Side-chain edits in a minibinder designed against an EF-hand domain-containing protein

The target is an EF-hand domain-containing protein from Diphyllobothriidae, possibly a single domain of it.

Target sequence: MDEPSPDRLVHFYDELTEAQAVLKTEEYRAYLTKWGVSESAAANYCARFDPKRTGFIKREDICTALNCYPNPPAILREVEILTTDMSAKKRESILLLILDGTHKKKSKQDRLQEIKERIERVYGSGWNVFMADGRYWSVCSHKPGTNLVFVHKGMVYGVHQTPAPEEAERDNCSVAH

Starting binder sequence: MKRVRVRVDSNNRSDVAEAYAELEPDGTVTIFLESNGKTFAYLSRLEPGKPLHLTFVTEDGHVFVVRLKPSDLEEQ

The structures and binding effects described here, however plausible, are computed predictions rather than measurements.

The first variant carries E24->D in the binder's second strand, where E24 only grazes target Q109. According to the prediction, the edit makes the binder no better or worse at holding the target. The shorter D24 is just as marginal a partner for Q109, and the starting design remains the running best.

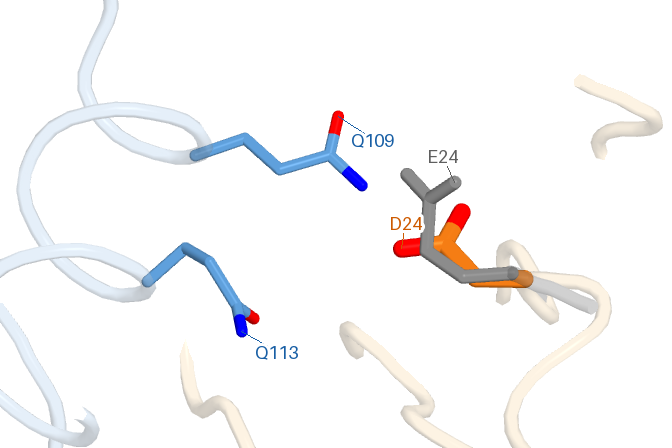
E24->D near target Q109 and Q113, with the old side chain in gray, the new one in orange and target residues in blue. Dashes in these pictures mark polar contacts in a single prediction; only those that persist from model to model count as bonds in the text.

The next variant is K38->R + E59->V. Binder K38 rests against target Y136, while loop residue E59 forms a salt bridge and a backbone hydrogen bond with target R135. Following these edits, the target is expected to be bound less well than by the running best. The binder docks differently, with R38 at target P163 and P165, and V59 at K116, G126 and N128. Losing the R135 pairing may contribute, but neither edit is isolated.

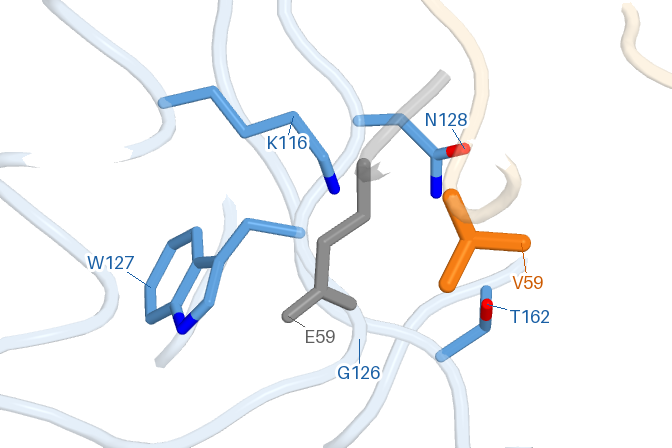
E59->V by target K116, G126 and N128, with the old binder laid onto the new pose.

In T39->N + V57->M, both edits fall on strands that pair with the target backbone: T39 with target D133, and V57 with W137, while also touching V139. With these edits, the binder likely ranks alongside the running best and is not kept. Both pairings survive, probably because they depend little on the side chain, and N39 adds a hydrogen bond to D133.

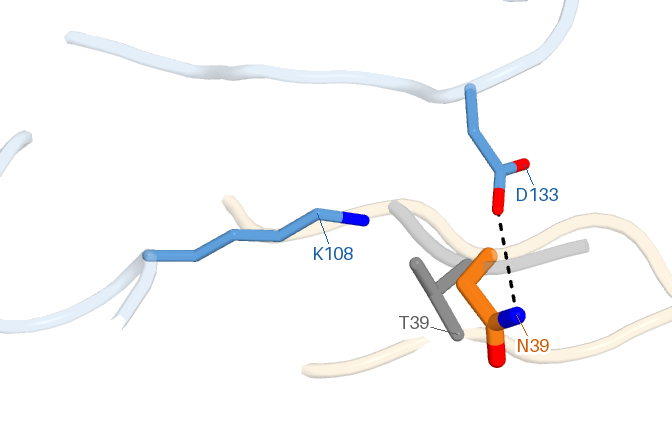
T39->N beside target K108 and D133.

A41->F enlarges a fourth-strand residue that touches target K108 and pairs with the M131 backbone. The modelled interface is plausibly as stable as before, so the running best stands. F41 keeps both interactions, while binder K38 and Y42 lose contact with target Y136 and S138, respectively. There appears to be room for a ring, but no net benefit.

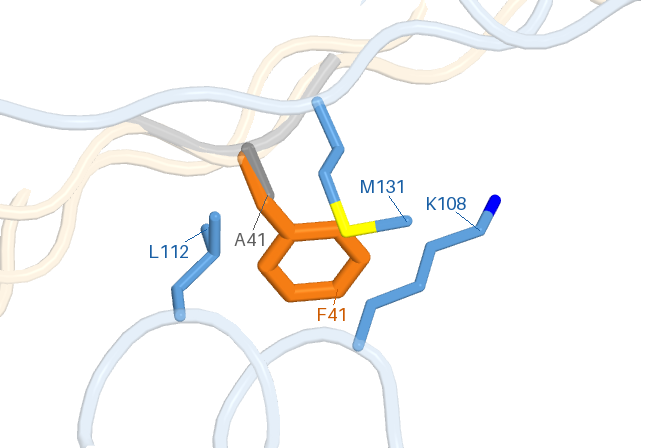
A41->F among target K108, L112 and M131.

A41->L + L54->K changes the same alanine along with a fifth-strand leucine that brushes target C140. Computationally, this binder compares very unfavorably with the running best, and it cannot be placed reliably on the target. Since position 41 accepts phenylalanine, bulk alone is an unlikely cause. The new charge at 54 is a suspect, though it is not tested alone.

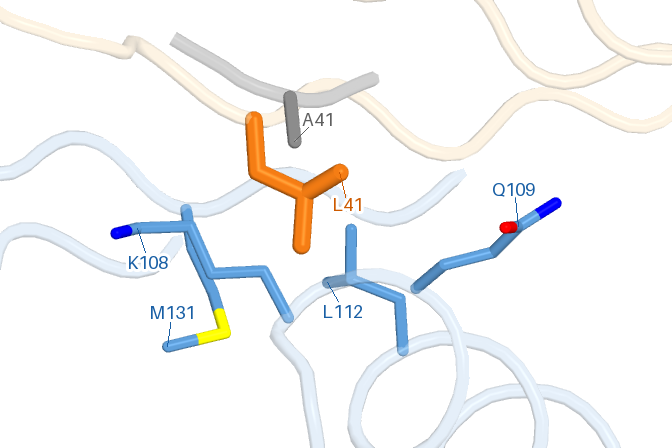
A41->L near target K108, Q109, L112 and M131, with the variant laid onto the earlier design's pose.

F40->V shrinks a fourth-strand residue lying against target F130, A132, Y136 and W137. According to the prediction, it makes the binder better at holding the target, and the variant becomes the running best. V40 retains these neighbors except W137, which binder F56 picks up as the pose shifts. A compact, strand-favoring hydrophobic residue may let the surfaces settle together more comfortably.

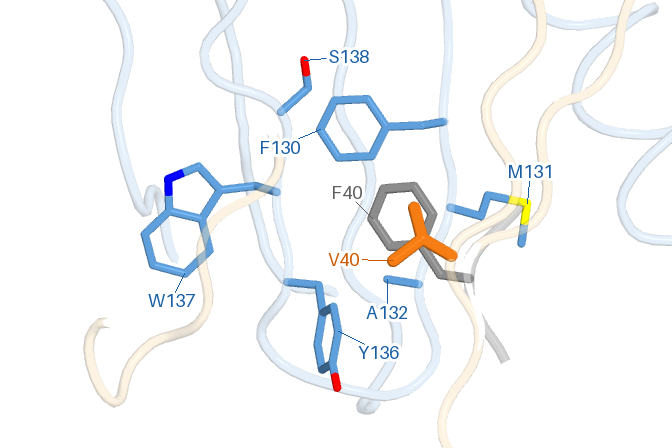
F40->V with target F130, A132, Y136 and W137.

L43->M alters a residue on the same strand that touches target V129 and the helix residues L112, Q113 and K116. Following this edit, the target is expected to be bound better than by the running best, so M43 is carried forward. The pose shifts, and M43 trades packing with V129 for Q109 while keeping the V129 backbone bond. Its flexible, unbranched chain probably follows the helix surface more easily.

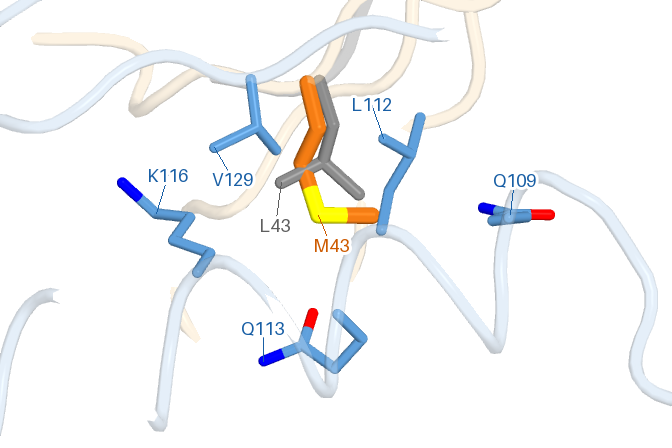
L43->M among target Q109, L112, Q113, K116 and V129.

N36->Y + F56->Y changes a loop residue that skims target Y136 and a fifth-strand ring set against target W137 and S138. With these edits, the binder likely ranks far below the running best. The pose shifts, Y36 finds no lasting partner, and Y56 moves to target N128 and F130, hydrogen bonding to N128. The hydroxyl at 56 may not fit the original site, although this pair cannot separate the edits.

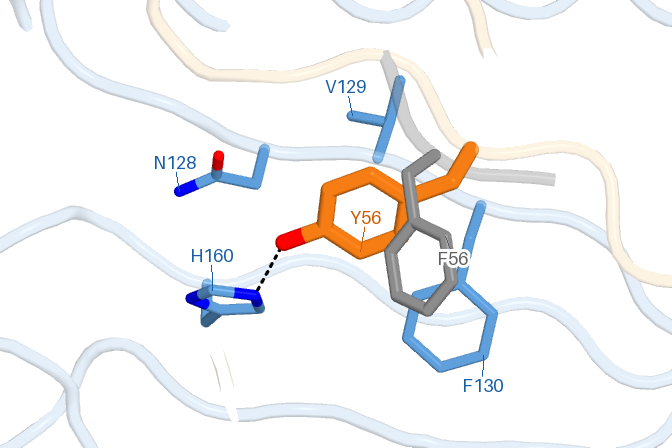
F56->Y by target N128, F130 and H160, with the old binder laid onto the new pose.

S14->D + T58->N combines a loop position lacking consistent target contact with a fifth-strand residue touching target Y136. The modelled interface is plausibly more stable, and both edits enter the running best. D14 also lacks a partner, N58 stays against Y136, and binder N36 gains a hydrogen bond to that tyrosine. Binder E59 loses its R135 salt bridge and its W137 contact, so the bridge seems dispensable. Neither edit can be credited alone.

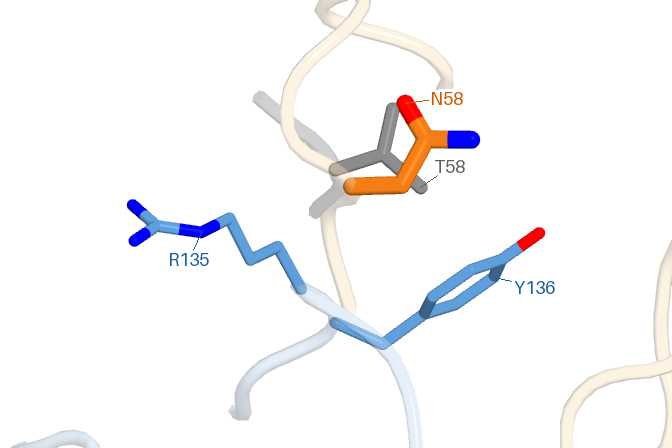
T58->N beside target R135 and Y136.

E22->P replaces a second-strand glutamate that hydrogen bonds to target Q109. Computationally, this binder compares very unfavorably with the running best. P22 has no regular target contact, and binder S35 loses its backbone bond to target Y136, although the E59 salt bridge returns. Proline lacks a backbone NH and probably distorts the binder's sheet.

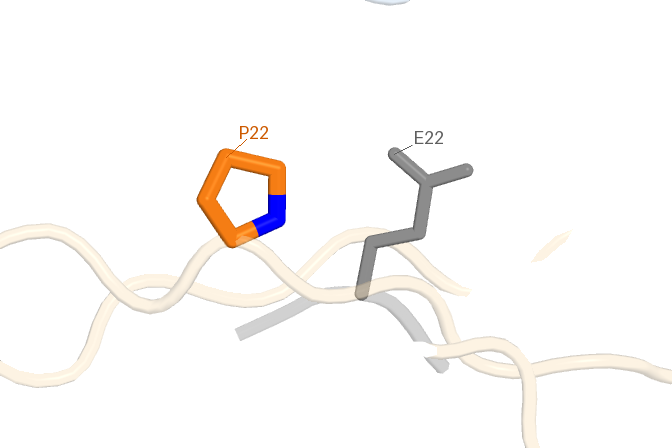
E22->P with the old binder laid onto the new pose and no target residue close enough to draw.

In V40->P + E59->A, the valine touches target A132 and Y136, and the glutamate lies along target R135, bonded to its backbone. According to the prediction, these edits make the binder much worse at holding the target. It docks differently, with P40 grazing target H160 and A59 at K116, G126 and N128. Proline may disrupt the pairing strand, but the earlier variant lacking E59 relocates similarly, so either edit could be responsible.

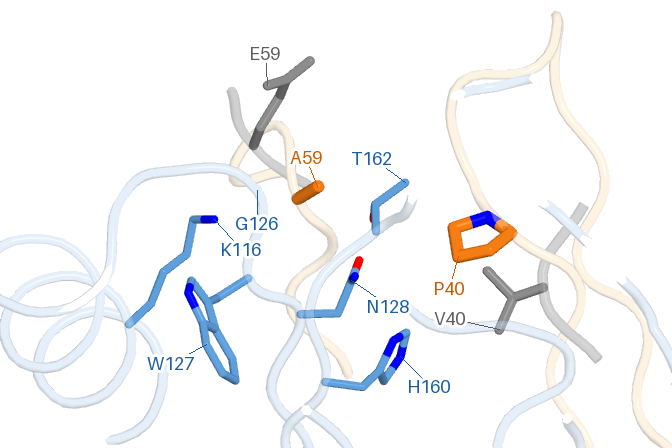
V40->P + E59->A with target K116, G126, N128 and H160, and the old binder laid onto the new pose.

S10->V + Y42->F changes a first-strand serine with no settled target contact and a fourth-strand tyrosine that lies against target N128, F130, S138 and H160, hydrogen bonding to H160. Following these edits, the target is expected to be bound about as well as by the running best, which is retained. V10 remains uninvolved, and F42 keeps the packing without the hydrogen bond. The ring appears to matter more than its hydroxyl.

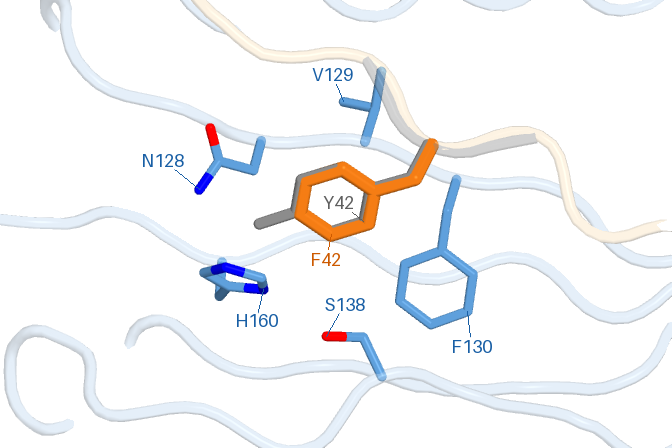
Y42->F among target N128, F130, S138 and H160.

E24->Q + F64->Y edits the glutamate at the fringe of target Q109 and a sixth-strand ring touching target Y136. With these edits, the binder likely ranks alongside the running best and does not replace it. Y64 keeps its contact and Q24 hydrogen bonds to target Q113, while the bonds from binder E22 to Q109 and N36 to Y136 disappear. These polar contacts seem exchangeable, so the proline penalty at 22 probably reflects more than a lost bond.

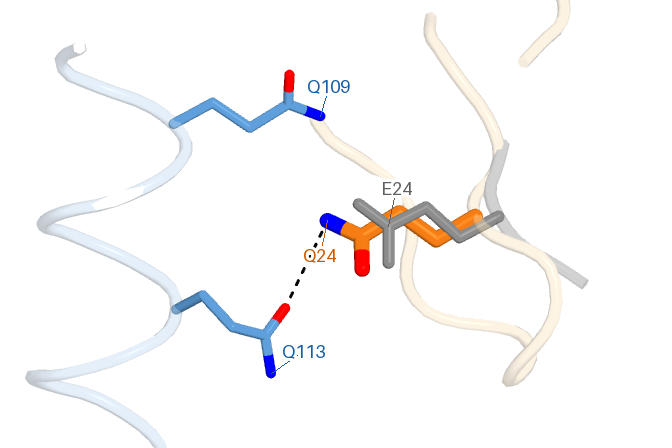
E24->Q near target Q109 and Q113.

S44->N + N58->M replaces a fourth-strand serine hydrogen bonded to target N128 and the asparagine beside target Y136. The modelled interface is plausibly much less stable. In a different pose, N44 meets target Y136 and W137, while M58 only skims K116, W127 and N128. Either larger side chain might disturb the original alignment of the strands.

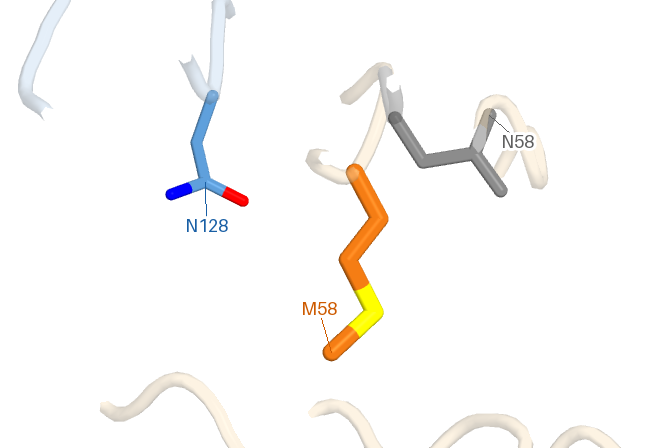
N58->M near target N128, with the old binder laid onto the new pose.

N58->D puts a charge of nearly the same shape next to target Y136. Computationally, this binder compares unfavorably with the running best. D58 still touches Y136, but binder S35 loses its packing there, N36 loses its hydrogen bond, and Y42 leaves target S138. A carboxylate may suit this aromatic neighborhood less than a neutral amide does.

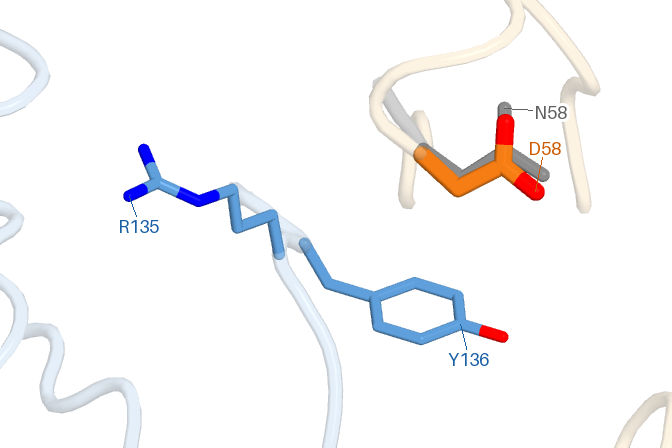
N58->D beside target R135 and Y136.

F56->Y, now alone, adds a hydroxyl to the ring lying against target W137 and S138. According to the prediction, it makes the binder much worse at holding the target. The pose changes, and Y56 again ends up at target N128 and F130. This edit could therefore account for the earlier loss alongside N36->Y, probably because the original site cannot accommodate a polar tip.

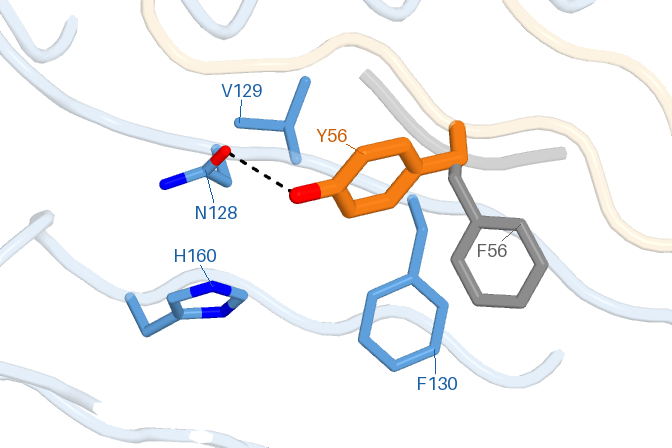
F56->Y by target N128, V129 and F130, with the old binder laid onto the new pose.

F56->M + N58->L places aliphatic residues at the positions facing target W137 and S138, and target Y136, respectively. Following these edits, the target is expected to be bound less well than by the running best. M56 touches target F130 and W137, L58 turns to W137, and binder S35 and N36 lose their hold on Y136. Losing either the flat ring or the small polar group could explain the decline.

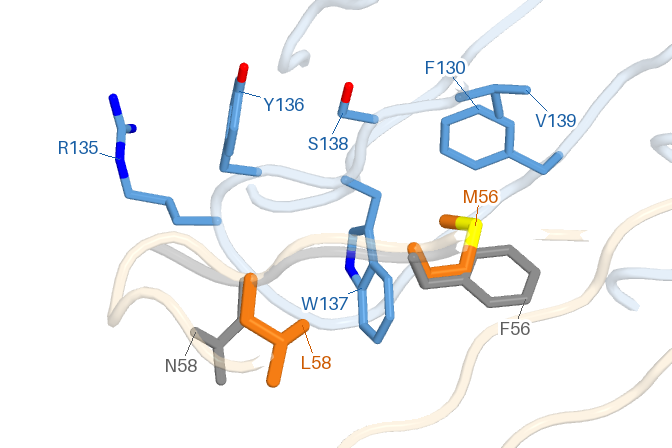
F56->M + N58->L with target F130, Y136, W137 and S138.

V40->E introduces an acid at the position touching target A132 and Y136. With this edit, the binder likely ranks below the running best. It docks differently, leaving E40 in only faint contact with target N128 and H160. The original, largely nonpolar patch probably cannot compensate for burying a charge.

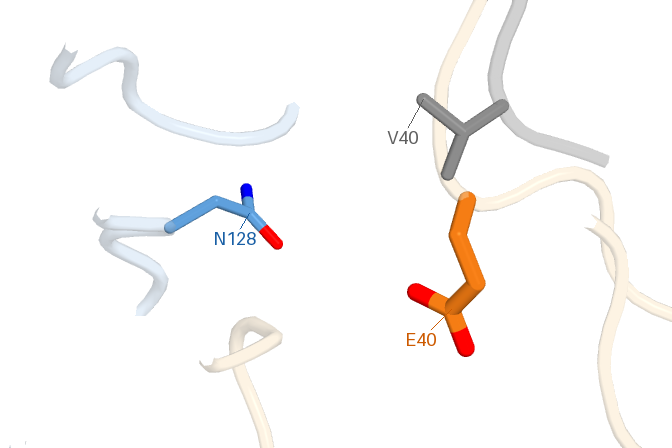
V40->E near target N128, with the old binder laid onto the new pose.

The best design overall carries S14->D + F40->V + L43->M + T58->N. It is predicted to bind far better than the starting design, with a confidently modelled interface.

Final binder sequence: MKRVRVRVDSNNRDDVAEAYAELEPDGTVTIFLESNGKTVAYMSRLEPGKPLHLTFVNEDGHVFVVRLKPSDLEEQ

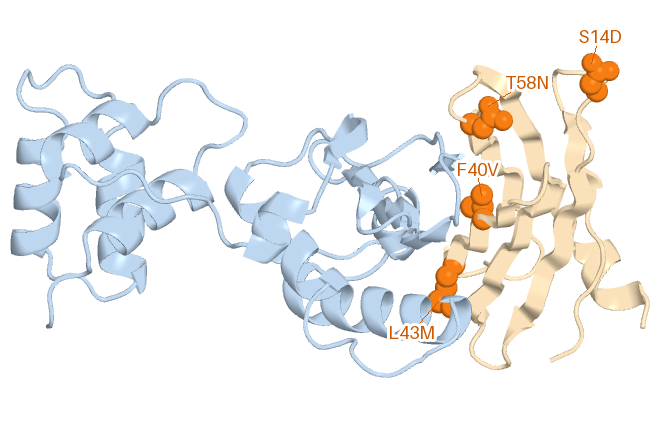
The final complex, with the target in pale blue, the binder in pale orange and side chains that differ from the start as orange spheres.

The predictions favor a binder that pairs its strands with this target's backbone: binder positions 39, 41 and 43 with target D133, M131 and V129, and positions 55, 57 and 59 with V139, W137 and R135. On that frame, they favor compact, hydrophobic valine at 40, flexible methionine at 43 against the target helix, phenylalanine at 56 against W137 and S138, and an aromatic ring at 42. A small, neutral polar residue suits 58, beside target Y136. S44 and E59 are best retained, although the evidence comes only from paired edits. Positions 24, 39, 41, 57 and 64 tolerate some change, and new hydrogen bonds at 24 and 39 come with no net predicted gain.

The predictions disfavor tyrosine at 56, acids at 40 and 58, and proline at 22. With less certainty, since these appear only in pairs, they also disfavor proline at 40, lysine at 54 and larger hydrophobic residues at 58.